# A minibinder against a Bacteroidota four-helix bundle

The starting design is a helical minibinder of 75 residues that lies against a four-helix bundle protein from Bacteroidota, mainly through its third helix.

Target sequence: MRDYQKLDVWKKSHLMVLYVYKFILPDFPAHEKYDLQSQVKRAAYSVPLNIVEGAGRRTEKDFAHFLDNALGSVQEMEYACFLAKDLEYLEESKYLEIYKMVGEVKAMLIGLIKHLRP

Starting binder: DERLEELKKIGKELAKMRKKEGLSEKELEYILEQLDKILEEVMKVDNFEDKESKKLIIKAFEAKVEVIKKIKKLQ

Predicted starting complex, target first:
Amino acid sequence: MRDYQKLDVWKKSHLMVLYVYKFILPDFPAHEKYDLQSQVKRAAYSVPLNIVEGAGRRTEKDFAHFLDNALGSVQEMEYACFLAKDLEYLEESKYLEIYKMVGEVKAMLIGLIKHLRP
Amino acid sequence: DERLEELKKIGKELAKMRKKEGLSEKELEYILEQLDKILEEVMKVDNFEDKESKKLIIKAFEAKVEVIKKIKKLQ
Repeated sequence: MRDYQKLDVWKKSHLMVLYVYKFILPDFPAHEKYDLQSQVKRAAYSVPLNIVEGAGRRTEKDFAHFLDNALGSVQEMEYACFLAKDLEYLEESKYLEIYKMVGEVKAMLIGLIKHLRP
Repeated sequence: DERLEELKKIGKELAKMRKKEGLSEKELEYILEQLDKILEEVMKVDNFEDKESKKLIIKAFEAKVEVIKKIKKLQ
């Protein structure tokens, strides 16, 4: 069992969620509140939540399973943010920042999963 | 504490630099790099329970978005 607060991947994903809530979600038009905006929001907070859940597990197999779920969520958010940019809901400057953060979190998740699954 | 106060001071200096008009792309990239360093350093010493750390993080992200926007206008 791990202290999730010491995991760099959790710290990065938490910063990513703060950024999404403060700078991404407000740009969506009202008609997307229950559609694309909701998808981005859910995918975003699911990333650190899966990391926290996995950190509480007793086995590395279970931990890696939750990290797989986190990876799926960050990939879902990546696409949803790209779509929001293509639909012109999201300024390019804001998209470029979230794109960078997503790439960092993805890389950290992939590396940690590989370490756990020899 | 002392590390956080240092980072706040750097952030204020960067805010002064950003208010200047006619900044070059190179100057804007320097400011962006320093903002990234602030975020990285806060992440190393903070567990996100401190209110002042959260304020600095939000201000740094706000500044980054503004700087990136300015860089894009120069390109």

Nothing is measured in the lab: the structures and the verdict on each mutant come from a prediction model's view of the interface.

At the centre, binder F61 rests on target Y19, F23 and M101. Around it, binder I57, I58 and E62 meet target L15, K22 and F23 respectively, and binder V65 lies against target Y19 and K94. Further along helix 3, binder I68 touches target S93, while binder K64, K69 and K72 form salt bridges with target E97, E91 and E92.

At the other end, F48 in the binder's loop nestles among target W10, K11, H14 and L15. From helix 2, binder M43 covers target K11, K12 and L15, with a backbone hydrogen bond to K11, and binder D36 pairs with target K100.

Each mutant is built on the best design so far, the reference, and compared with it. All mutations are in the binder.

## Helix 3 and the loop phenylalanine

The first mutant changes K to L at position 64 and I to M at position 68, and predicted affinity falls. Leucine cannot make the salt bridge to target E97, and methionine puts a longer, more flexible chain by target S93. Removing K64 also removes a like charge near target K100, apparently without enough benefit. The model cannot place this mutant reliably, so its contacts are unknown.

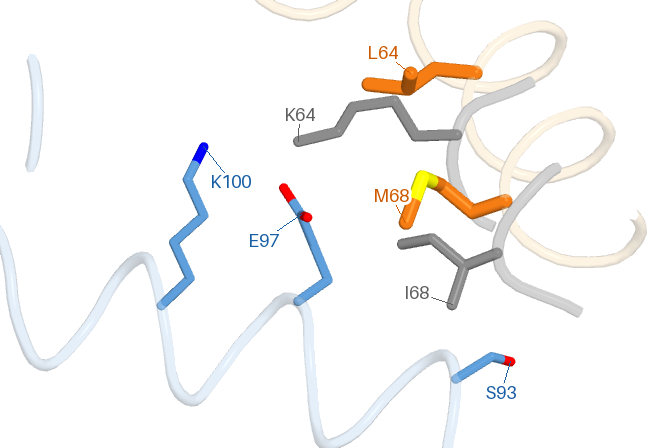
K to L at position 64 and I to M at position 68, overlaid on the reference pose, with old side chains gray, new ones orange, and target S93, E97 and K100 blue. Here and below, any dashes link polar atoms that lie close in one sampled model; the text follows the consensus of the predictions, so the two can differ.

Pairing F to D at position 48 with K to V at position 64 is predicted to weaken binding. A small carboxylate replaces the ring that covers target W10, K11, H14 and L15, and valine gives up the pairing with target E97. No dependable pose emerges, and either loss could be responsible.

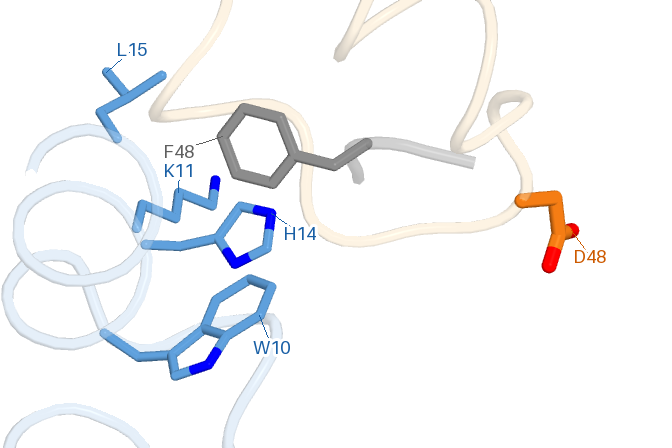
F to D at position 48, overlaid on the reference pose, with target W10, K11, H14 and L15.

With F to M at position 61 and I to V at position 68, the mutant comes out behind in the prediction. It trades away the ring against target Y19, F23 and M101 and shortens the side chain touching target S93. Looser packing is plausible, but the binding geometry is uncertain and the effects cannot be separated.

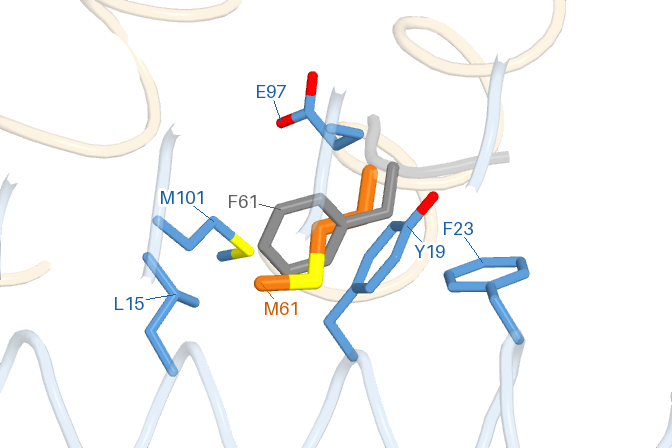
F to M at position 61, among target L15, Y19, F23, E97 and M101.

F to D at position 48 returns with I to A at position 57, and predicted binding is reduced. Both original residues touch target L15, so the pair probably strips hydrophobic cover from that leucine, although there is no trustworthy pose to confirm it.

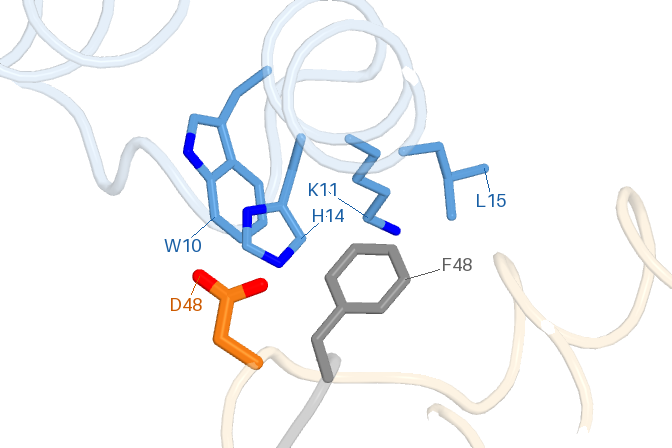
F to D at position 48, superimposed on the reference beside target W10, K11, H14 and L15.

Combining F to Y at position 61 with K to R at position 64 lowers predicted affinity. Arginine could in principle still pair with target E97, while tyrosine brings a hydroxyl to the patch of target Y19, F23 and M101. Where either settles is unresolved.

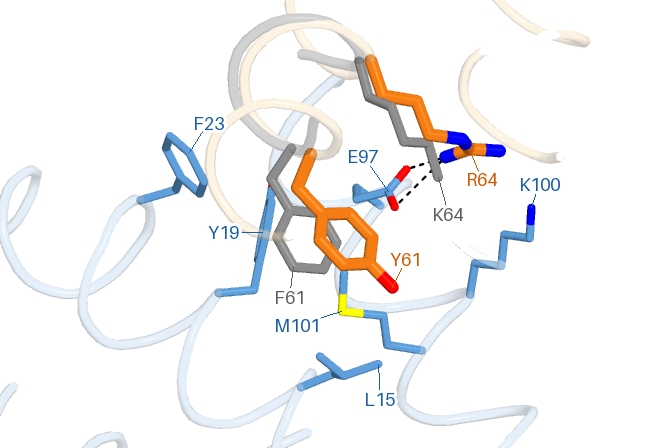
F to Y at position 61 and K to R at position 64, with target Y19, F23, E97, K100 and M101.

F to Y at position 61 alone is also predicted to weaken binding. One added hydroxyl is enough to leave the pose in doubt, perhaps because it lacks room or a good partner among target Y19, F23 and M101. The starting design remains the reference.

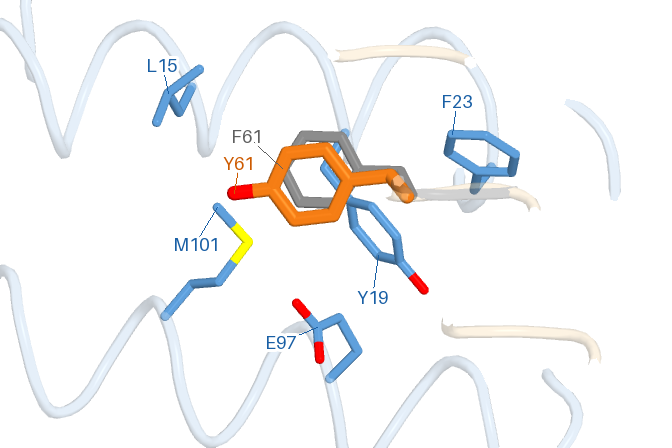
F to Y at position 61, overlaid on the reference pose, with target L15, Y19, F23, E97 and M101.

## The two ends of the interface

The next mutant takes E to L at position 49 and K to R at position 72, and predicted affinity rises. Binder E49 has no stable partner, whereas L49 leans on target H14, which binder F48 lets go. Binder R72 keeps the salt bridge to target E92 and reaches target L96, as binder I68 now does too. Added packing at either end could explain the gain. Both mutations enter the reference.

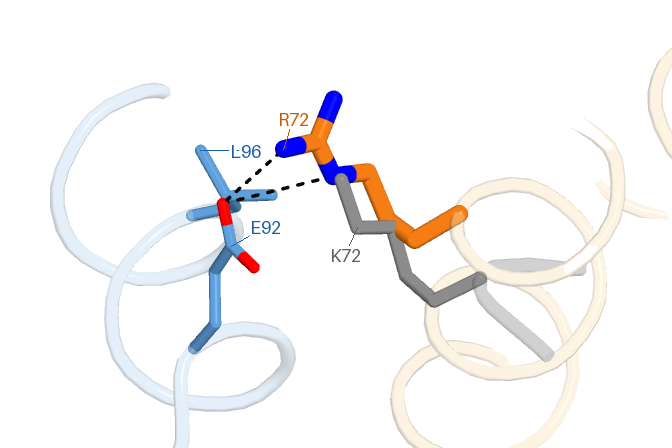
K to R at position 72, beside target E92 and L96.

Changing L to G at position 49 and E to I at position 62 makes predicted affinity fall sharply. Glycine has no side chain for target H14 and may loosen the loop, while branched isoleucine may fit target F23 less well than glutamate does. Without a reliable pose, both remain inferences.

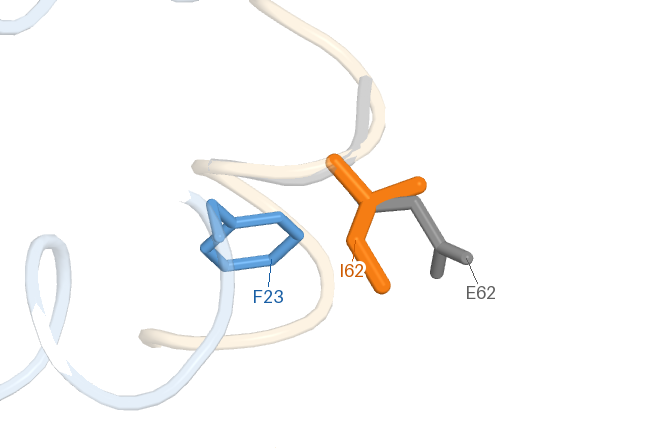
E to I at position 62, superimposed on the reference next to target F23.

## The target's acidic stretch

A mutant with K to N at position 64 and R to N at position 72 comes out far behind in the prediction. The reference uses these long, positive side chains to reach target E97 and E92, with the arginine also lying on target L96. The model finds no convincing arrangement, and short, neutral asparagines can supply neither salt bridge.

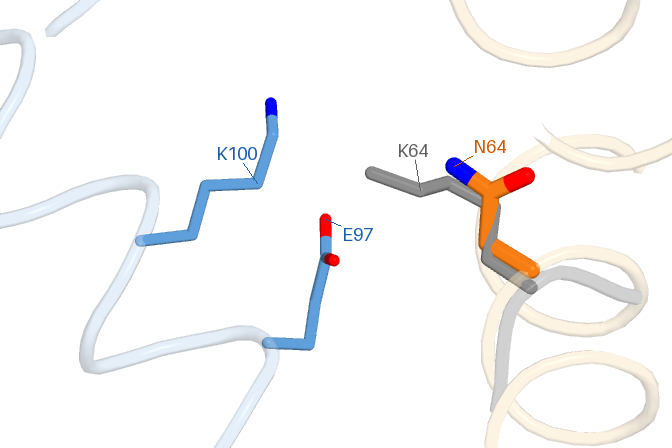
K to N at position 64, overlaid on the reference pose, with target E97 and K100.

When K to N at position 64 comes with I to V at position 68, predicted binding is again greatly reduced. Binder R72 stays, but the charge facing target E97 goes, and valine offers less surface to target S93 and L96. The new contacts cannot be read, though suspicion gathers on position 64.

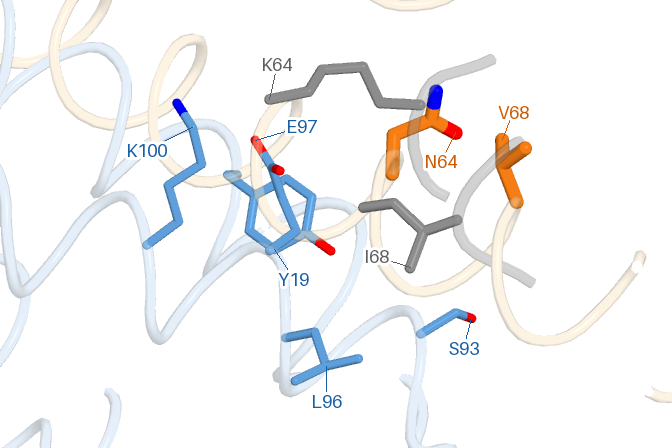
K to N at position 64 and I to V at position 68, overlaid on the reference pose, with target Y19, S93, L96, E97 and K100.

## Around target Y19

F to M at position 61 together with V to N at position 65 is predicted to strengthen binding. Methionine keeps the ring's contacts in the reference with target L15, Y19 and F23, but loses M101. Asparagine gives up valine's contact with target K94, stays against target Y19 and adds a hydrogen bond to it. Binder I68 leaves target L96, and binder K64 stops packing against target E97 while keeping the salt bridge.

The hydrogen bond is an attractive explanation, since the same methionine came out behind with a different partner mutation, but neither change is tested alone. Both are carried forward.

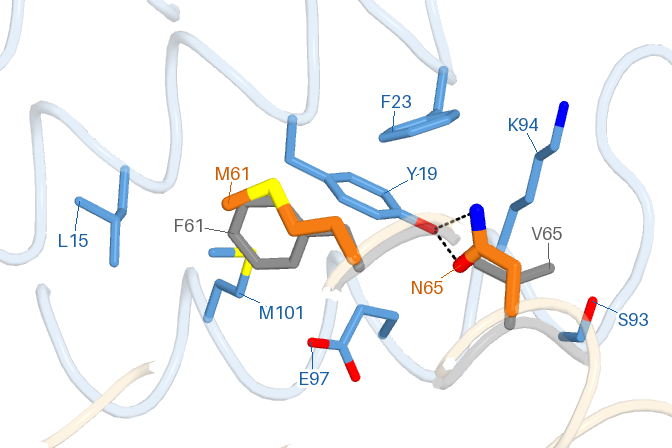
F to M at position 61 and V to N at position 65, with target L15, Y19, F23, K94 and M101.

## The loop and the salt bridge to target E97

With F to A at position 48 and K to M at position 64, predicted affinity is much lower. Alanine cannot span target W10, K11, H14 and L15, all of which the ring touches in this reference. Methionine has roughly lysine's reach but no charge for target E97. Either could account for a complex the model no longer places with confidence.

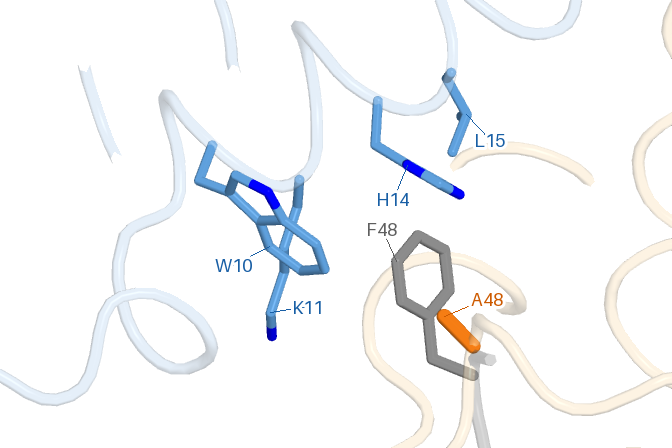
F to A at position 48, superimposed on the reference among target W10, K11, H14 and L15.

K to Q at position 64, on its own, is predicted to weaken binding greatly. Glutamine is long and polar and avoids repulsion from target K100, yet cannot form a salt bridge with target E97. The pose is uncertain, but the simplest reading is that the positive charge matters. That fits every neutral replacement here; arginine appears only alongside a tyrosine at position 61 that is unfavorable by itself.

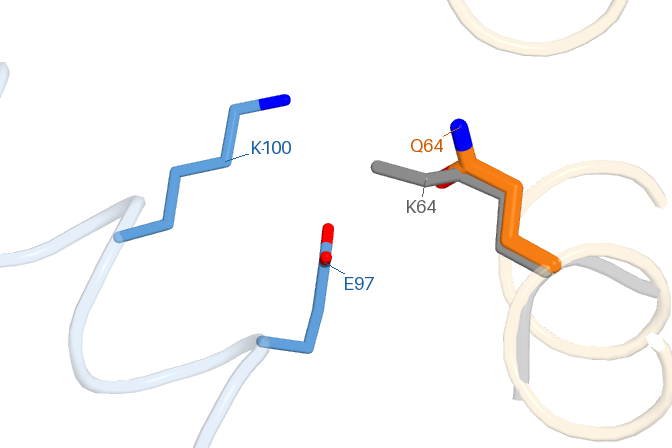
K to Q at position 64, overlaid on the reference pose, with target E97 and K100.

## The aromatic centre

Changing N to Y at position 65 puts the mutant far behind in the prediction. The compact amide that hydrogen bonds to target Y19 gives way to a large ring. Since valine and asparagine both fit, crowding seems likely, though no firm pose shows it.

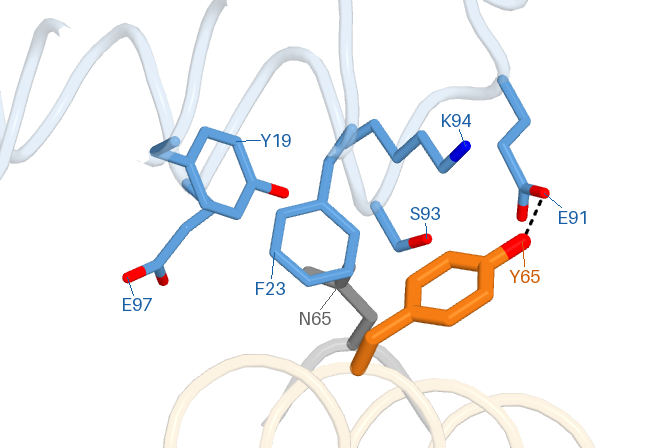
N to Y at position 65, with target Y19, F23, E91, S93, K94 and E97.

After M to Y at position 61, predicted affinity falls steeply. Tyrosine keeps methionine's contacts with target Y19 and F23, loses L15, and picks up E97 and M101. These contacts alone do not explain so large a drop. Tyrosine has now lost to both phenylalanine and methionine, which suggests that its hydroxyl is poorly accommodated.

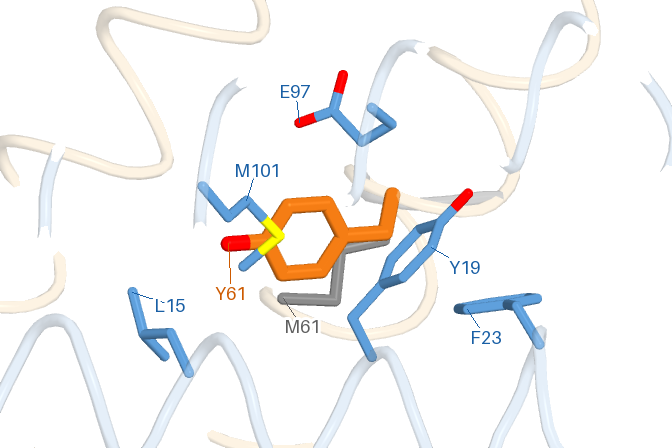
M to Y at position 61, among target L15, Y19, F23, E97 and M101.

## The rim near target L18

With K to E at position 54, predicted binding is improved. The lysine only grazes target L18, and the glutamate has no lasting contact, so there is no direct explanation. Binder L49 regains its hold on target H14, which is not steady in the preceding reference. An acid early in helix 3 might stabilize the helix or suit the nearby lysine-rich target surface, but that is conjecture. The mutation is kept.

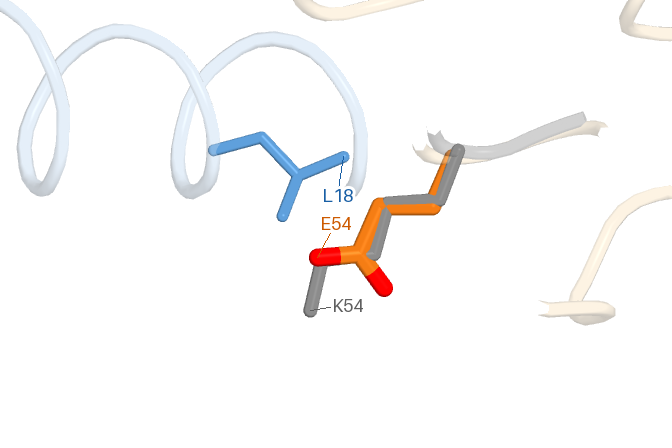
K to E at position 54, near target L18.

## The whole interface

This last mutant is the best design overall, far ahead of the start in predicted binding and with a confidently modelled interface. It carries E to L at position 49, K to E at position 54, F to M at position 61, V to N at position 65 and K to R at position 72.

Final binder: DERLEELKKIGKELAKMRKKEGLSEKELEYILEQLDKILEEVMKVDNFLDKESEKLIIKAMEAKNEVIKKIRKLQ

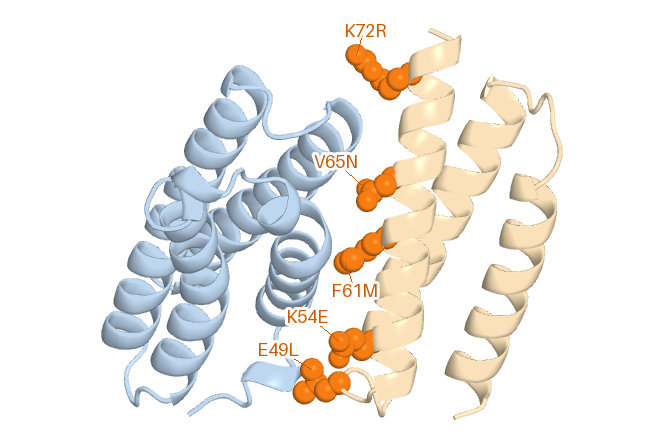
The final complex, with the target pale blue, the binder pale orange and side chains that differ from the start as orange spheres.

The predictions favor a binder that covers target W10, H14 and L15 with hydrophobic side chains, here binder F48 and L49, backed by L39, M43 and I57. At the centre they favor a nonpolar residue at position 61 against target Y19 and F23, with methionine doing best when paired with a small hydrogen-bonding asparagine at position 65.

Along the target's acidic stretch they favor long, positive side chains: most clearly binder K64 for target E97, with binder R72 for target E92 and L96. Binder K69, D36 and E40 also form salt bridges, with target E91, K100 and K12, but their importance is untested. At the rim, glutamate is preferred to lysine at position 54.

The clearest things to avoid are tyrosine at position 61 or 65 and loss of the charge at position 64. Shrinking binder F48, L49, I57 or I68 is also disfavored in the predictions, though only double mutants speak to that.